A minibinder for a Holliday junction resolvase

How does a small helical protein hold on to a surface that is partly greasy and partly charged? Our site, on a Holliday junction resolvase, offers a tryptophan, prolines and a short strand beside arginines and a glutamate. A binder has to cover the nonpolar parts without stranding the charges away from water. Nothing here has been assayed: every structure and every effect on binding comes from a model.

The target sequence is MANPNKAKGDKYERDVLAICRAAGYPWAERTRPGRREDEGDIHLAPGVILQTKDVATVAWREWLSQLADQVRCARATHGALIVKRRGTAGRAPLHLAVMPLEQYLALVAEAGYTTRED

The starting binder is NGPLNEKYFKQIEPFLKKLAKDPLFKDDAKDLLERLKGVYKEPEFADFGEEAVKLYRSQMKKAKTAKEKKRAHDNFLFGIKKFTLRMEDKMAQ

Structure prediction before any mutation:
């Protein structure tokens, strides 16, 4: 009998992958099964991994701790949780990119928005 | 399939050989070139190869700094890596 929680998680990974590919990441790919080390769910781009979550109850501390380990295992520079937030009252779901504040600041600095010149 | 596969492989191979001489990319580029030789005749290669060459050339043309050039090289190698892994998995089944 298929595990419905595994099937739901697999579907969300594929949904997120499709969003990434449409947004300009044609080489984004799901992590290969059978890896010894946990490298997250999606390799988005060189040095960038994603971990997807489609559950009702959030576990931010646990998820961010796991993400940090996945980034190290993948030898990545950046990572993010991609969290599905189901809409209420018929609203469309949100796909949130969640990361520690310092990781976000590093990305914004790489985009050239720091006020420091050195 | 065959002629387009050969066309794009002939464009990709020199790029990989050049990167294989660069200490930053040497090991990855050598490995990926050898692995690509094993899979470029798969029917999926022509579409992949066309896009990979187009994106790499565009990114290199726009790149002004060493950092931007490195990103273009990284993206190129990353795409080839994902394609080869996908084809090797398919062929192993």
């Amino acid at each position: 009998m298929a595990n419905p929680n595994k099937a739901k998680g697999d579907k969300y990974e594929r949904d997120v992958l499709a969003i990434c590919r449409a947004a300009g990441y044609p080489w984004a790919e799901r992590t290969r099964p059978g890896r010894r080390e946990d490298e997250g769910d999606i390799h988005l781009a060189p040095g960038v991994i994603l971990q997807t979550k489609d559950v009702a109850t959030v576990a931010w501390r646990e998820w961010l701790s796991q993400l940090a380990d996945q980034v190290r295992c993948a030898r990545a520079t950046h990572g993010a949780l991609i969290v599905k937030r189901r809409g209420t009252a018929g609203r469309a779901p949100l796909h949130l990119a969640v990361m520690p504040l310092e990781q976000y600041l590093a990305l914004v600095a790489e985009a050239g928005y720091t006020t420091r010149e050195d | 399939n065959g002629p387009l596969n050969e066309k794009y492989f002939k464009q990709i191979e020199p790029f990989l050989k050049k990167l294989a001489k660069d200490p930053l990319f040497k090991d990855d580029a050598k490995d990926l070139l050898e692995r690509l030789k094993g899979v470029y005749k798969e029917p999926e290669f022509a579409d992949f190869g066309e896009e990979a060459v187009k994106l790499y050339r565009s990114q290199m043309k726009k790149a002004k700094t060493a950092k931007e050039k490195k990103r273009a090289h990284d993206n190129f190698l990353f795409g080839i890596k994902k394609f080869t892994l996908r084809m090797e998995d398919k062929m192993a089944q």

The binder meets the target with its third and fourth helices. We compare each variant with the template, meaning the best design so far.

We begin with F48I and F78I. Binder F48, in helix 3, rests on target W27, while F78, in helix 4, lies against W27 and the target's H43, L44, A45 and P46. The pair is predicted to diminish binding sharply, and the model cannot place the binder reliably. Isoleucine may be a poor substitute for a broad, flat ring at either position.

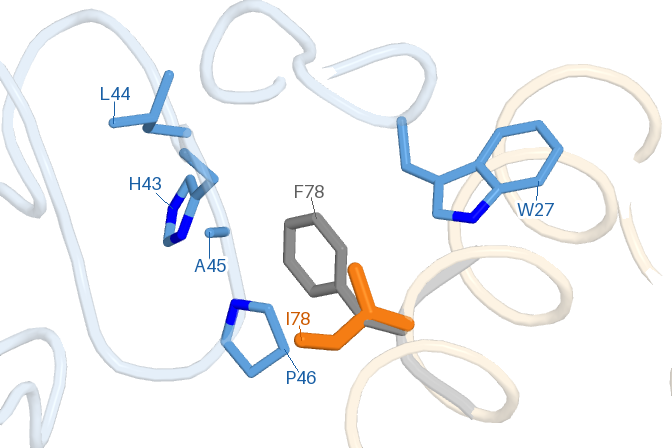
F78I overlaid on the template's pose near target W27 and H43 to P46, with the old side chain gray, the new one orange and target residues blue. Here and below, any dashes link polar atoms that lie close in one sampled model; only those that persist from model to model count as bonds in the text.

Next come F48Q and R71K, replacing the ring on target W27 and a helix 4 arginine that grazes target E110. The predicted effect is strongly negative, with no dependable pose. Lysine keeps the charge, so I suspect the polar glutamine, though it is not tested alone.

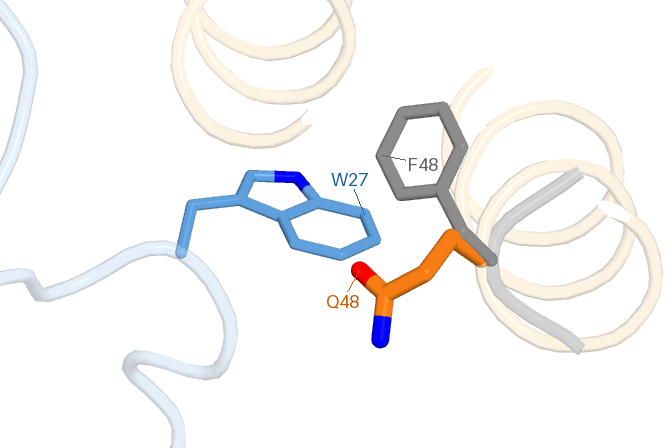
F48Q overlaid on the template's pose beside target W27.

D74F with F78E changes the helix 4 aspartate touching target P46 and the ring spanning W27 and the strand. This variant scores far below the template, and its placement is uncertain. A carboxylate at 78 would face largely nonpolar surface, a cost that a ring at 74 may not repay.

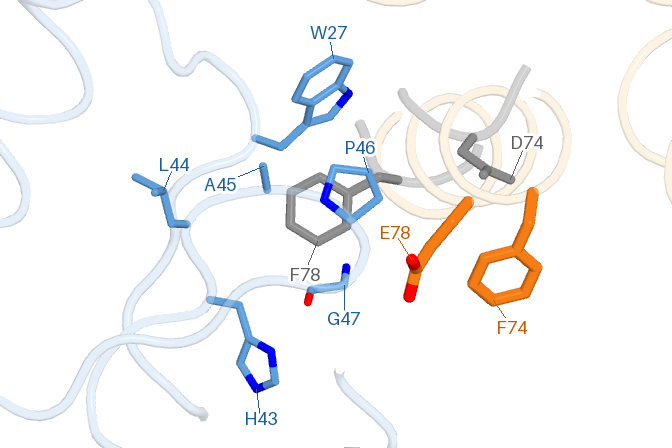
F78E and D74F with target W27 and H43 to G47.

Now take D74P and D89E. Binder D74 touches target P46, and D89, further along helix 4, forms a salt bridge with target R32. Binding is predicted to weaken greatly, and no trustworthy complex emerges. Glutamate preserves the charge, whereas proline lacks the backbone hydrogen a helix needs, making it the likelier cause.

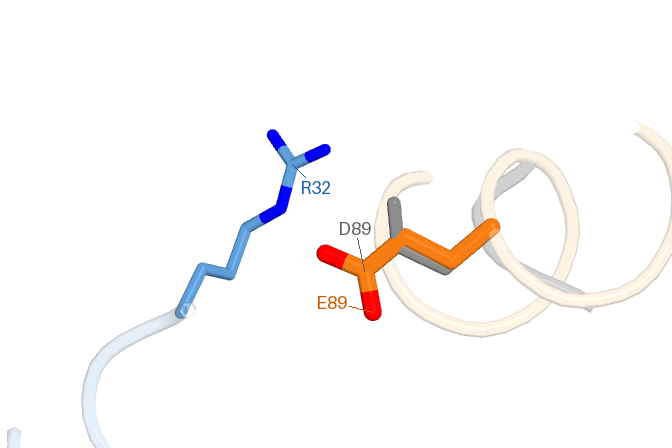
D89E overlaid on the template's pose beside target R32.

F78I returns with G79Y, altering the ring over the strand and the neighboring glycine, which just reaches target W27. The combination is computed to be highly unfavorable, leaving the pose unresolved. Losing the ring, crowding the interface with tyrosine, or both could be responsible.

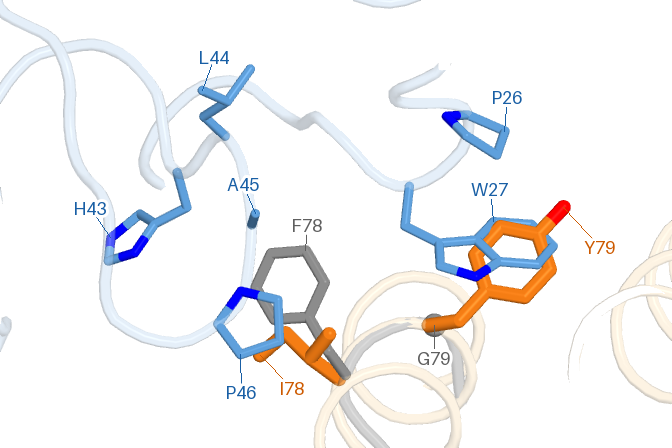
F78I and G79Y overlaid on the template's pose near target P26, W27 and H43 to P46.

F48G and L85I remove a side chain from target W27 and reshape a helix 4 leucine that brushes target R32. The variant scores below the template, without a reliable pose. Glycine probably uncovers the tryptophan and loosens the helix, although nothing explains why this drop is milder than the earlier ones involving F48.

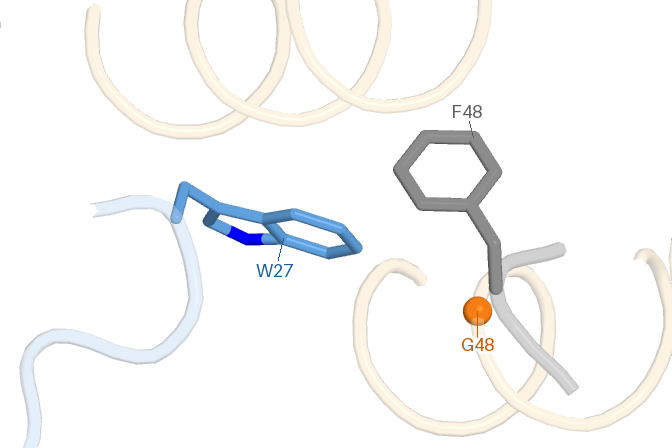
F48G beside target W27.

With F48L and F78I, both rings that touch target W27 become aliphatic. The predicted effect is large and negative, and the binder's position is again doubtful. Greasiness alone seems insufficient for this pair of positions.

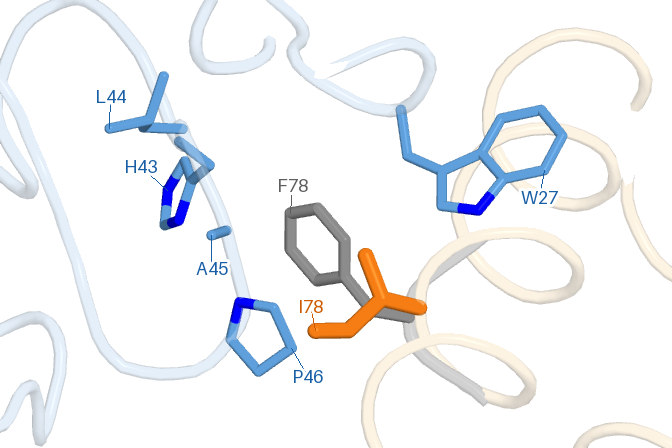
F78I overlaid on the template's pose near target W27 and H43 to P46.

A52L, by itself, enlarges a helix 3 alanine that sits against target W27. It is predicted to weaken binding severely, and the model settles on no convincing arrangement. Perhaps leucine cannot fit among these particular neighbors.

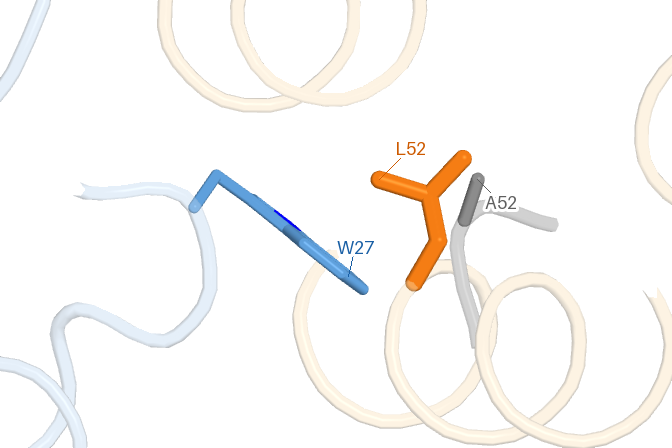
A52L beside target W27.

G79F puts a ring on the glycine at the edge of target W27. It scores far below the template, with no credible pose. Both aromatics tried here accompany large predicted losses, suggesting that there is little room.

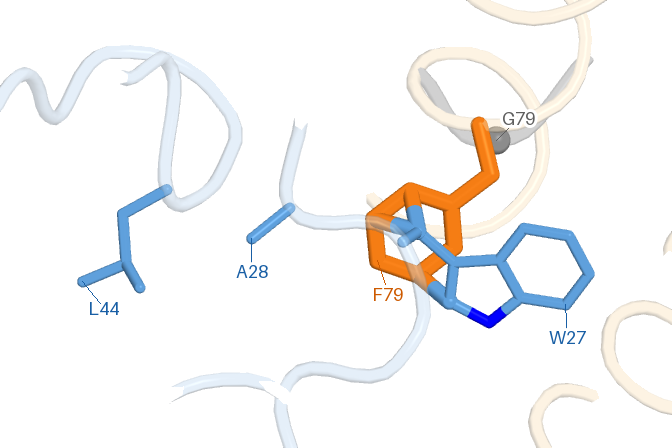
G79F with target W27, A28 and L44.

F78M and K82E change the ring over the strand and a helix 4 lysine lying against target E29 and H43. Together they are predicted to diminish binding, and the pose is uncertain. Methionine lacks the flat face, and glutamate may repel E29, but we cannot separate these effects.

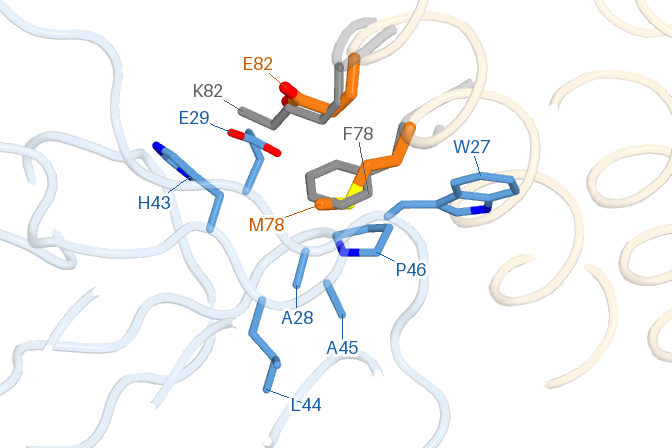
F78M and K82E with target W27 to E29 and H43 to P46.

Now A52L is paired with L55I, at neighboring turns of helix 3 that both touch target W27. The pair is predicted to boost binding and becomes the template. L52 lies against W27, while I55 only skims P26 and W27. Since A52L alone was computed to be so unfavorable, the change at 55 probably makes room for it. We have no variant with L55I alone.

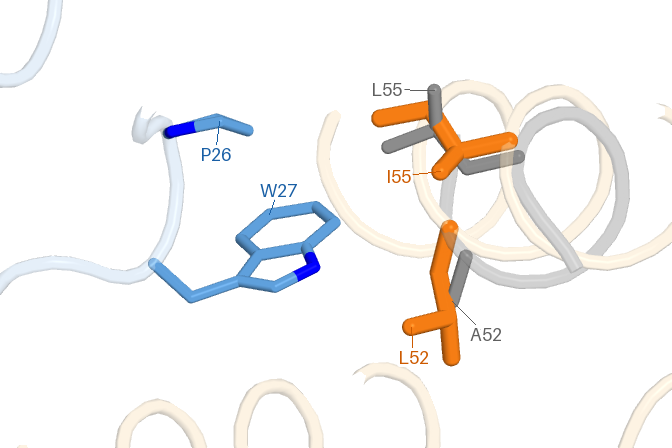
L55I and A52L with target P26 and W27.

K82M replaces the lysine against target E29 and H43 with an uncharged chain of similar length. The predicted effect is strongly positive, and we carry it forward. Methionine touches the same residues, so the gain probably reflects chemistry: it can cover H43 and the carbon stem of E29 without burying a charge. A nearby glutamate does not always call for a lysine.

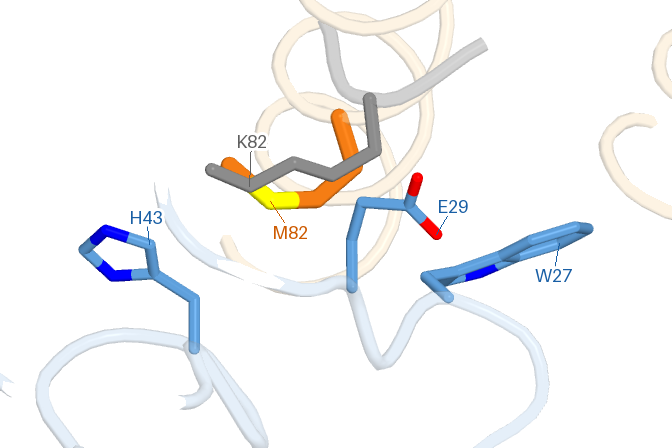
K82M with target W27, E29 and H43.

N75L changes a helix 4 asparagine in light contact with target W27 and P46. Predicted binding is essentially unchanged, so the template stays. Leucine meets both residues more fully, but binder I55 loses its contact with W27, and the two changes may cancel.

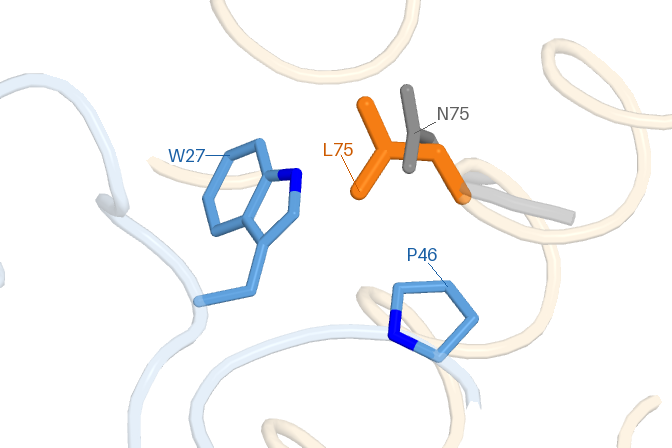
N75L with target W27 and P46.

D74V with F78M alters the aspartate on target P46 and the ring spanning W27 and the strand. This is computed to be very unfavorable, with no dependable placement. Losing the ring is again a plausible cause, though valine is also a poor helix former.

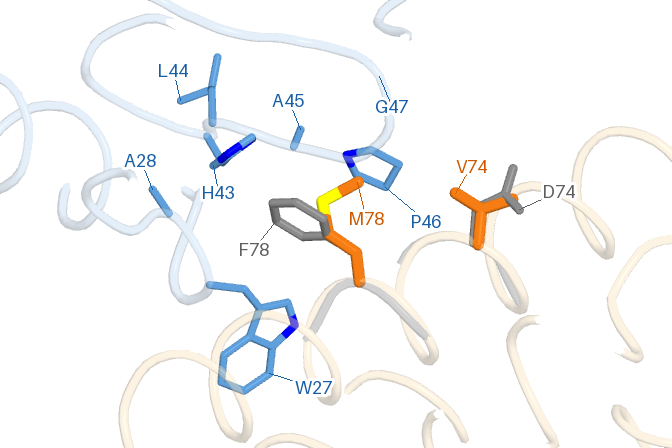
F78M and D74V overlaid on the template's pose near target W27, A28 and H43 to G47.

Consider L85M and D89V in helix 4. In the current template, L85 rests against target R32, and D89 now only grazes it. The pair is predicted to strengthen binding, and we keep both mutations. M85 reaches E29 as well as R32, and V89 lies against R32 and P33. Together they probably cover more of the loop's nonpolar atoms, though their separate contributions are unknown.

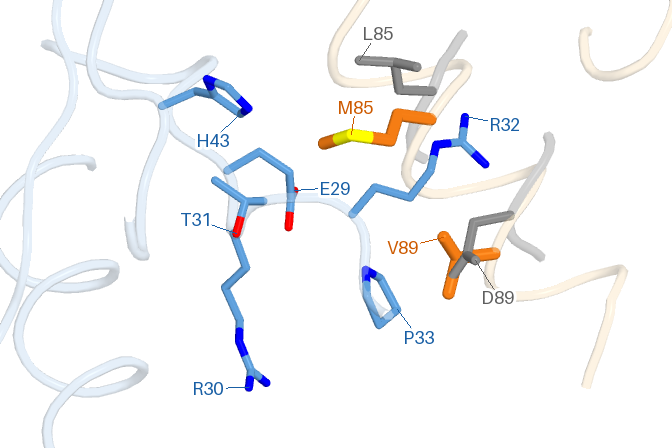
L85M and D89V with target E29 to P33 and H43.

I55K and E88K replace an isoleucine that now lies against target W27 and a helix 4 glutamate that forms a salt bridge with target R32. The variant scores far below the template. K55 hardly reaches W27, K88 puts a positive charge near R32, and binder R86 loses its salt bridge with target E29. Binder R35 also moves away from R32, but that relief is presumably outweighed by poorer packing and the lost charge pairs.

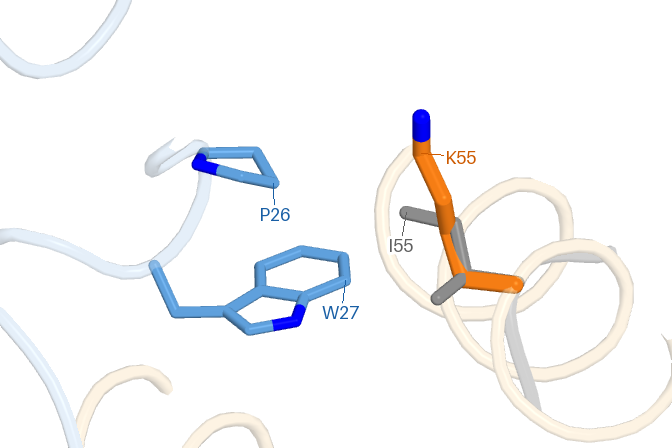
I55K with target P26 and W27.

The best design therefore carries A52L, L55I, K82M, L85M and D89V. It scores far above the start, and its interface is predicted with confidence.

Its sequence is NGPLNEKYFKQIEPFLKKLAKDPLFKDDAKDLLERLKGVYKEPEFADFGEELVKIYRSQMKKAKTAKEKKRAHDNFLFGIKMFTMRMEVKMAQ

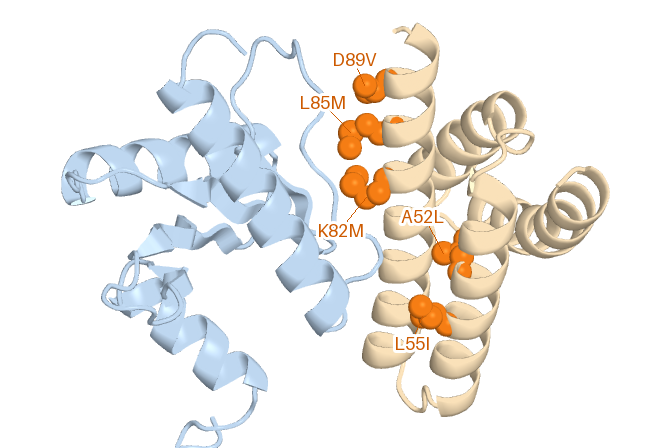
The final complex, with the target pale blue, the binder pale orange and side chains that differ from the start as orange spheres.

So what does this target want? The predictions favor enclosing target W27 with binder F48, E51, the L52 and I55 pair, and F78, which also spans H43 to P46. They favor keeping both phenylalanines and D74, although these were only ever changed alongside other mutations. Along helix 4, they favor methionine at 82, which in the final model touches W27 as well as E29 and H43, and methionine at 85 together with valine at 89 over the R32 loop. Binder R86 and E88 supply salt bridges to target E29 and R32.

The predictions argue against aromatic bulk at 79 and against leucine at 52 without the change at 55. Less directly, they discourage proline at 74, acids at 78 or 82, and lysines at 55 and 88. What they favor overall is closely fitted nonpolar cover, with complementary charges beside it.